# Mutating a nanobody against TBL1XR1

TBL1XR1 is a WD40-repeat protein that forms part of the NCoR/SMRT transcriptional corepressor complex. The site considered here spans several strands and loops, where exposed aromatic side chains sit among acidic and polar ones.

Target sequence: MCIHNEVNAIKWDPTGSLLASCSDDMTLKIWSMKQDTCVHDLQAHSKEIYTIKWSPTGPGTNNPNANLMLASASFDSTVRLWDVERGVCIHTLTRHQEPVYSVAFSPDGRHLASGSFDKCVHIWNTQTGVLVHSYRGTGGIFEVCWNATGDKVGASASDGSVCVLDLRK

Starting nanobody: QVQLVESGGGLVQSGDSLRLSCTASGRLSRNSVMGWYRQAPGKRRELVADIPSEEYTHYADSVKGRFTISRDNTKDTVYLQMNSLKPEDTAVYYCNAYDPKTKEHYWGKGTQVTVSS

In silico complex, binder last:
Amino acid sequence: MCIHNEVNAIKWDPTGSLLASCSDDMTLKIWSMKQDTCVHDLQAHSKEIYTIKWSPTGPGTNNPNANLMLASASFDSTVRLWDVERGVCIHTLTRHQEPVYSVAFSPDGRHLASGSFDKCVHIWNTQTGVLVHSYRGTGGIFEVCWNATGDKVGASASDGSVCVLDLRK
Amino acid sequence: QVQLVESGGGLVQSGDSLRLSCTASGRLSRNSVMGWYRQAPGKRRELVADIPSEEYTHYADSVKGRFTISRDNTKDTVYLQMNSLKPEDTAVYYCNAYDPKTKEHYWGKGTQVTVSS
Repeated sequence: MCIHNEVNAIKWDPTGSLLASCSDDMTLKIWSMKQDTCVHDLQAHSKEIYTIKWSPTGPGTNNPNANLMLASASFDSTVRLWDVERGVCIHTLTRHQEPVYSVAFSPDGRHLASGSFDKCVHIWNTQTGVLVHSYRGTGGIFEVCWNATGDKVGASASDGSVCVLDLRK
Repeated sequence: QVQLVESGGGLVQSGDSLRLSCTASGRLSRNSVMGWYRQAPGKRRELVADIPSEEYTHYADSVKGRFTISRDNTKDTVYLQMNSLKPEDTAVYYCNAYDPKTKEHYWGKGTQVTVSS
């Protein structure tokens, strides 16, 4: 198995049977441990990808009836959601105005949070690709995360602020 | 291991200019966010300016129009041009870098800027 470009991140799927990698060549690769090979090689974005995340869904997870997805966040200011079995992009999420630094799935996999240096956190429905909530902070967003119940999103920002966004309002 | 080294601080008079430089020793990813922070005695460290890329810059309201952040990616160096300095700009100025590949934050040791009236 030979990788010709600098790899920016690798992440195991929830079951450990698949490995996702992203690279400076703007590709997203999915590797099967069962087949010992690259099963998808995707021309995913038009700029660098530093962040990829697996949905907490599919067989062997706490959400077994939802399909497994992969999220990729890129310096092209987009987030993409991928159907892993088919190896296709199912949503391109295009609200951010600057590179996207962080994404996170809610615990049930129904929502995705994204954070960017445009100071915004966006919350997306993962099935429809529709923007559900937007929040504007005071600094560039380094990282987003969900609480265990999926009703709050935390965000850390470049100005030292930490925001907690309550989605049940 | 990445280390950030600031230079260019000093004692100046109100209305003067200074230019700060910060060079990374080690290997930052080429799309690292670089920025300048400052801390005056008894106050919290505050963001002055950051430059997530050559295309995008952000400034604190207190320095907008007076300070300019820029970067030279071939030298892994970020600059802060500080014009029309005021006594309230007196602080230790820290360089910061965030590497989106490693998710690591790096801080310099700081350089003192003192503006006398």

All structures and binding outcomes here were predicted computationally, and none was measured in an assay. Numbering runs sequentially along each chain, without an antibody numbering scheme. Each trial was compared with the template, meaning the best design up to that point.

## Trial 1: p.Asn31Arg/p.Lys103Arg

The predicted call on p.Asn31Arg/p.Lys103Arg was much worse binding. In CDR1, Asn31 had hydrogen-bonded to the target's Glu48 and Tyr50, whereas arginine formed a salt bridge with Glu48. In CDR3, Arg103 traded a hydrogen bond to target Thr51 for one to the Tyr101 backbone and a salt bridge with Glu143, but approached the target's like-charged Lys53. That repulsion, along with contacts lost by the binder's Tyr56, Tyr98 and Pro100, may have outweighed the gains.

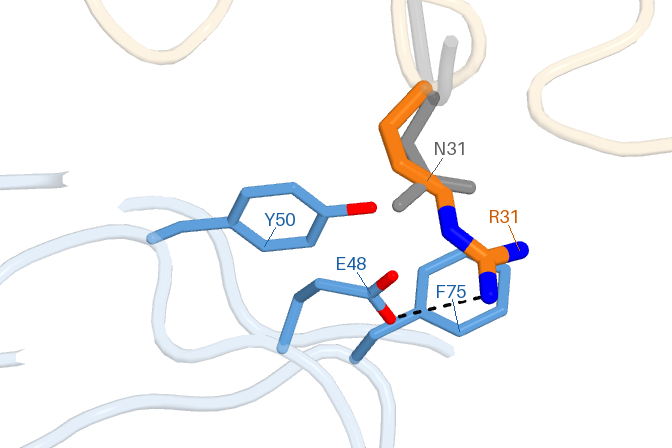
The p.Asn31Arg mutation near target Glu48, Tyr50 and Phe75, with the old side chain gray, the new one orange and target residues blue. In every panel, a dashed line is a polar contact in that particular model; the text goes by what most predictions agree on, which may be fewer bonds.

## Trial 2: p.Asn31Lys/p.Val33Ala/p.Tyr98Gly

Benchmarked against the template, p.Asn31Lys/p.Val33Ala/p.Tyr98Gly ranked far lower for predicted binding. No reliable pose emerged. Val33 in CDR1 had rested against target Tyr101 and Phe117, and Tyr98 in CDR3 against target Tyr101 and Phe142. Shrinking both plausibly left those rings uncovered, though the lysine may also have contributed.

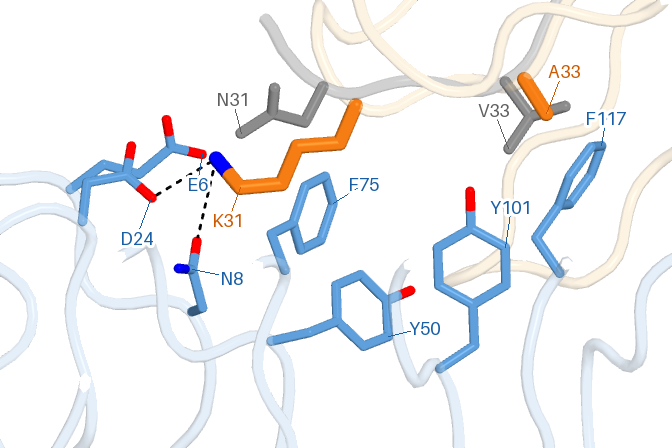
The p.Asn31Lys/p.Val33Ala mutations with target residues including Tyr50, Phe75, Tyr101 and Phe117.

## Trial 3: p.Asp50Ile/p.Tyr56Trp/p.Pro100Tyr

The p.Asp50Ile/p.Tyr56Trp/p.Pro100Tyr variant was predicted to lose much of its affinity. It could not be placed with confidence. Isoleucine cannot reproduce the hydrogen bond from CDR2's Asp50 to target Ser158. The larger rings may also have crowded their surroundings: Tyr56 had lain against target Glu98 and Pro99, and Pro100 among target Tyr50, Phe75 and Tyr101.

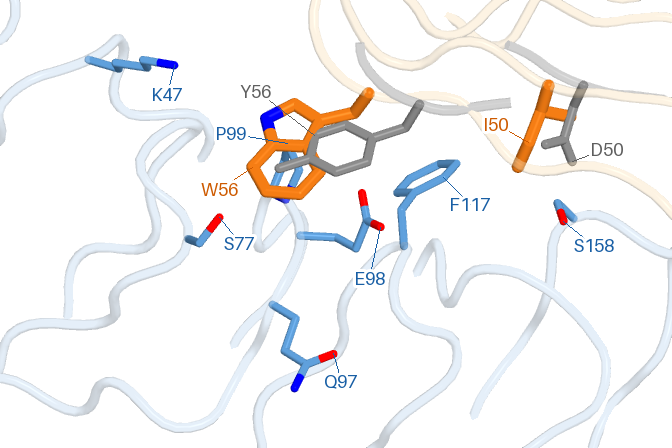
The p.Asp50Ile/p.Tyr56Trp mutations with target residues including Glu98, Pro99 and Ser158.

## Trial 4: p.Asn31Arg/p.Pro52Val/p.Lys103Arg

Binding was modelled for p.Asn31Arg/p.Pro52Val/p.Lys103Arg, which neither helped nor hurt appreciably. The arginines again paired with target Glu48 and Glu143, and CDR2's Val52 touched target Phe117 as proline had. Only the valine distinguished this variant from the first trial, so it offset the penalty in this background. It may have let the loops settle differently, since Val33 now reached target Phe142 and Arg103 no longer sat close to target Lys53.

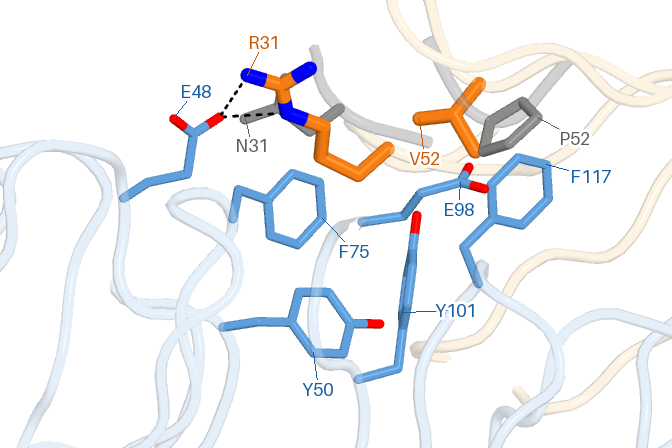
The p.Asn31Arg/p.Pro52Val mutations with target residues including Glu48, Phe75, Tyr101 and Phe117.

## Trial 5: p.Glu55Gln/p.Tyr98Ile

If p.Glu55Gln/p.Tyr98Ile were made, binding would probably be severely compromised. The modelled pose was too uncertain to interpret. CDR2's Glu55 had only grazed target Lys47, so the likelier cause was replacing the flat ring of Tyr98, against target Tyr101 and Phe142, with a shorter, branched side chain.

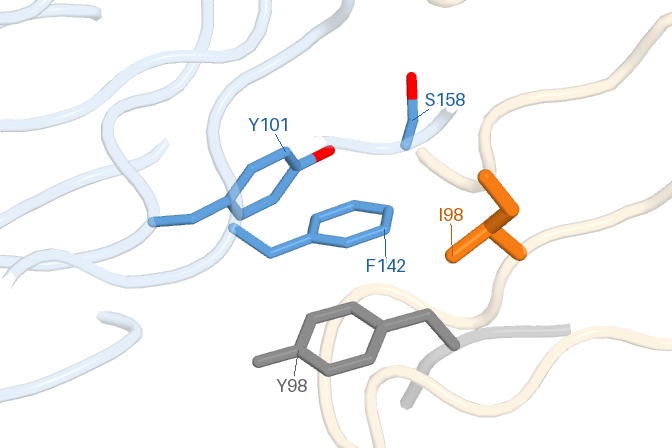
The p.Tyr98Ile mutation with target Tyr101, Phe142 and Ser158.

## Trial 6: p.Asn31Thr/p.Asp50Ala

One would expect p.Asn31Thr/p.Asp50Ala to bind far more weakly than the template. No dependable complex was obtained. Threonine may be too short to bond with target Glu48 and Tyr50 as Asn31 had, and alanine offers no hydrogen-bonding group to target Ser158.

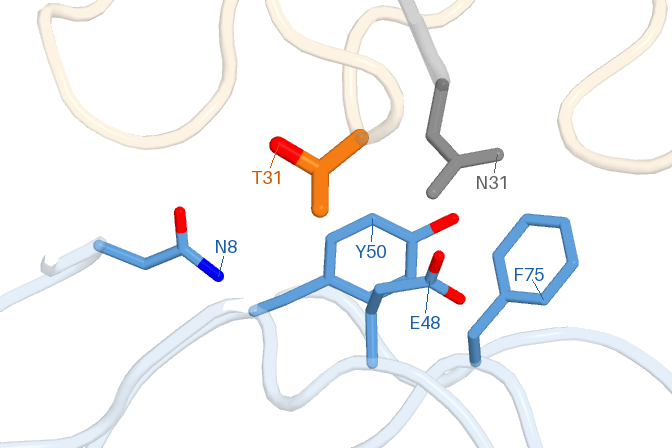
The p.Asn31Thr mutation with target Asn8, Glu48, Tyr50 and Phe75.

## Trial 7: p.Pro52Val/p.Tyr98Trp

For p.Pro52Val/p.Tyr98Trp, the predicted call was better binding. Val52 stayed against target Phe117, while Trp98 presented a broader ring to target Tyr101 and Phe142. The binder's Val33 gained contact with Phe142, and its Tyr56 and His58 made new contacts with Phe117. Fuller coverage of these aromatics probably outweighed the hydrogen bonds lost to target Gln97 and Thr51, though neither mutation was tested alone. This variant became the template.

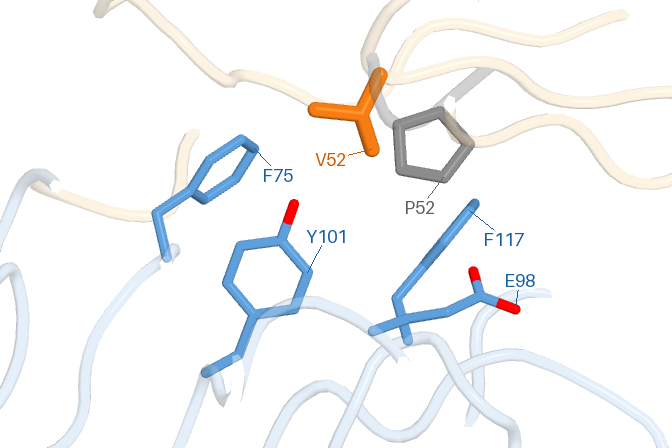
The p.Pro52Val mutation with target Phe75, Glu98, Tyr101 and Phe117.

## Trial 8: p.Arg30Tyr/p.Tyr56Val

Against the new template, p.Arg30Tyr/p.Tyr56Val ranked far lower for predicted binding. CDR1's Arg30 had formed salt bridges with target Asp24 and Glu48, but tyrosine hardly reached Glu48. Val56 kept target Glu98 and Phe117 while losing Pro99. Both the missing charge and the smaller contact surface could have mattered.

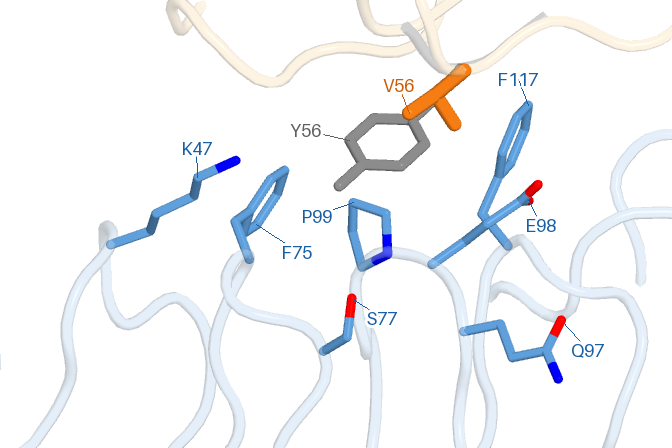
The p.Tyr56Val mutation with target residues including Glu98, Pro99 and Phe117.

## Trial 9: p.Arg30Tyr/p.Asn31Leu/p.Asp50Thr

The p.Arg30Tyr/p.Asn31Leu/p.Asp50Thr variant was predicted to lose affinity. This time Tyr30 hydrogen-bonded to target Glu48, although the salt bridges were still gone. Leu31 lay against Glu48 and Phe75 without asparagine's side-chain hydrogen bond, and Thr50 no longer bonded to target Ser158. New packing elsewhere apparently did not repay these polar losses.

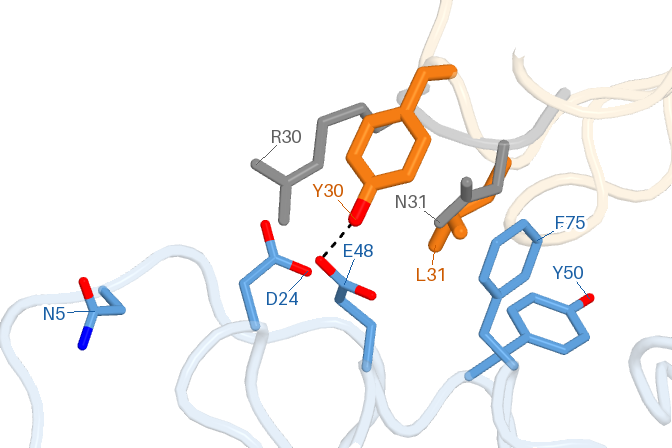
The p.Arg30Tyr/p.Asn31Leu mutations with target residues including Asp24, Glu48 and Phe75.

## Trial 10: p.Val52Trp/p.Trp98Phe

Modelling p.Val52Trp/p.Trp98Phe suggested that it hurt binding badly. The variant found no convincing pose. Tryptophan may have been too bulky where valine met target Phe117, and phenylalanine offered less surface to target Tyr101 and Phe142.

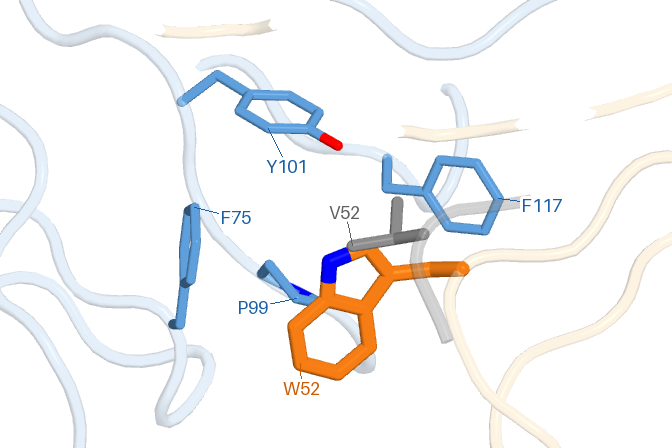
The p.Val52Trp mutation with target Phe75, Pro99, Tyr101 and Phe117.

## Trial 11: p.Asn31Met/p.Val33Leu/p.Asp50Asn

Were p.Asn31Met/p.Val33Leu/p.Asp50Asn made, binding would probably be compromised. Met31 packed against target Tyr50 and Phe75 but gave up the hydrogen bond to Glu48. Leu33 kept target Phe117 and Phe142 while losing Tyr101. Asn50 preserved the bond to target Ser158, which hints that CDR1 was responsible, although aspartate's charge may also matter.

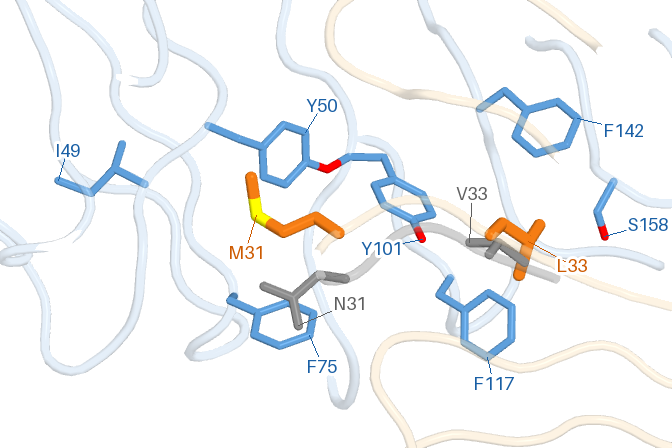
The p.Asn31Met/p.Val33Leu mutations with target residues including Tyr50, Phe75, Tyr101, Phe117 and Phe142.

## Trial 12: p.Asp50Lys/p.Tyr56Trp

One would expect p.Asp50Lys/p.Tyr56Trp to bind much more weakly than the template. Its placement was unresolved. Lysine reversed the charge and lengthened the side chain beside target Phe117 and Ser158, while tryptophan may have fitted poorly against target Glu98 and Pro99. As in the third trial, changing both positions left the cause open.

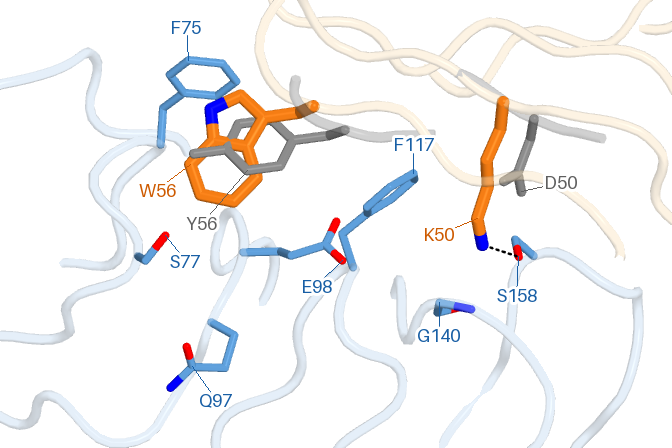
The p.Asp50Lys/p.Tyr56Trp mutations with target residues including Glu98, Phe117 and Ser158.

## Trial 13: p.Thr57Ile/p.Lys103Arg/p.His105Arg

The predicted call on p.Thr57Ile/p.Lys103Arg/p.His105Arg was better binding. Lys103 had bonded to the backbone of target Tyr101. Arginine kept that bond, added others to Thr51 and the Phe142 backbone, and formed a salt bridge with Glu143. Nearby in CDR3, Arg105 retained histidine's contact with target Phe142 and reached the Ser158 backbone. Ile57 in CDR2, like threonine, only brushed target Phe117.

The arginines, with their long reach and multiple hydrogen-bond donors, were the likely contributors. Arg103 had also appeared in variants that did not improve, so its value probably depended on context. All three mutations entered the template.

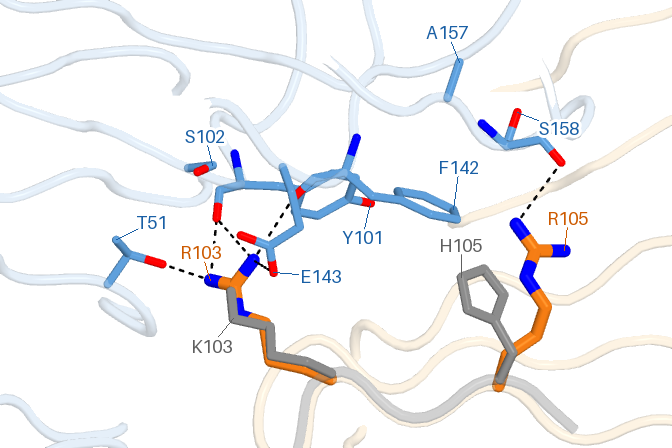
The p.Lys103Arg/p.His105Arg mutations with target residues including Thr51, Tyr101, Phe142, Glu143 and Ser158.

## Trial 14: p.Asn31Lys/p.Tyr56Gln

Benchmarked against that template, p.Asn31Lys/p.Tyr56Gln ranked far lower for predicted binding. Lys31 lay against target Glu48, Tyr50 and Phe75, but formed no salt bridge to replace asparagine's hydrogen bond. Gln56 kept target Pro99 and Phe117 and lost Glu98. Flexible side chains seemed poor substitutes for a compact amide and a rigid ring.

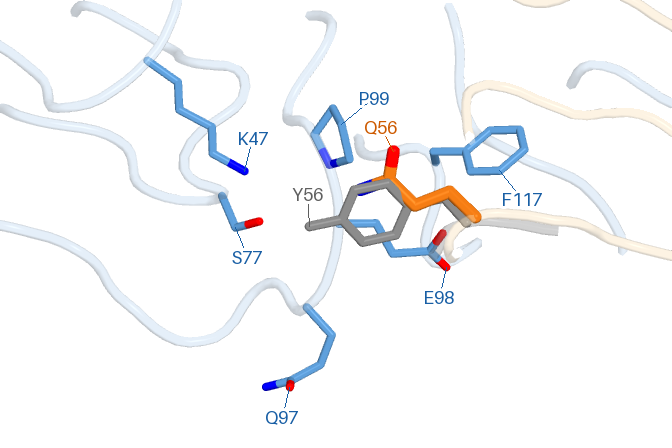
The p.Tyr56Gln mutation with target residues including Glu98, Pro99 and Phe117.

## Trial 15: p.His58Phe/p.Lys101Asn/p.Arg103Tyr

The p.His58Phe/p.Lys101Asn/p.Arg103Tyr variant was predicted to suffer a large loss of affinity. It yielded no trustworthy pose. The mutations removed the groups behind His58's hydrogen bond from CDR2 to target Glu98, Lys101's salt bridge from CDR3 to target Glu6, and Arg103's salt bridge to target Glu143. Losing these acidic anchors together could explain the result.

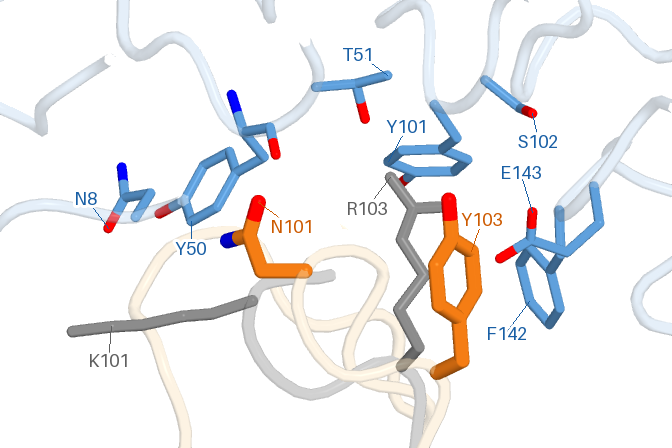
The p.Lys101Asn/p.Arg103Tyr mutations, laid onto the earlier design's pose, with target residues including Asn8, Tyr50, Thr51 and Glu143.

## The resulting design

The best design came from trial 13 and carried p.Pro52Val/p.Thr57Ile/p.Tyr98Trp/p.Lys103Arg/p.His105Arg. It was predicted to bind better than the starting nanobody, with a confidently modelled interface.

Final sequence: QVQLVESGGGLVQSGDSLRLSCTASGRLSRNSVMGWYRQAPGKRRELVADIVSEEYIHYADSVKGRFTISRDNTKDTVYLQMNSLKPEDTAVYYCNAWDPKTRERYWGKGTQVTVSS

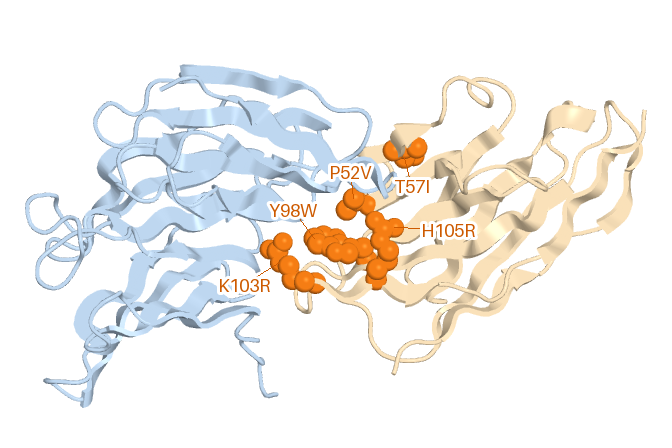
The whole final complex, with the target pale blue, the binder pale orange and side chains that differ from the start as orange spheres.

## What TBL1XR1 wants from a binder

The predictions favored close coverage of the target's Tyr50, Phe75, Tyr101, Phe117 and Phe142. On the binder, that meant compact valines at 33 and 52, proline at 100 and a broad tryptophan at 98, with Tyr56 lying against target Glu98, Pro99 and Phe117.

Around those rings, they favored well-placed polar partners. The binder's Arg30 and Asn31 met target Glu48, His58 met Glu98, Lys101 met Glu6, and Arg103 met Glu143. The binder's Asp50 and Arg105 both bonded to target Ser158, while framework Tyr37 and Leu47 supported the Ser158–Asp159 loop.

Because mutations always came in groups, the cautions for individual positions are inferences. The predictions argued against shrinking binder position 98, putting a bulky ring at 52 or 100, replacing Asp50 or Tyr56, and removing the charges facing the target's acids. Positive charge alone was not enough: no variant with arginine or lysine at binder position 31 improved on its template.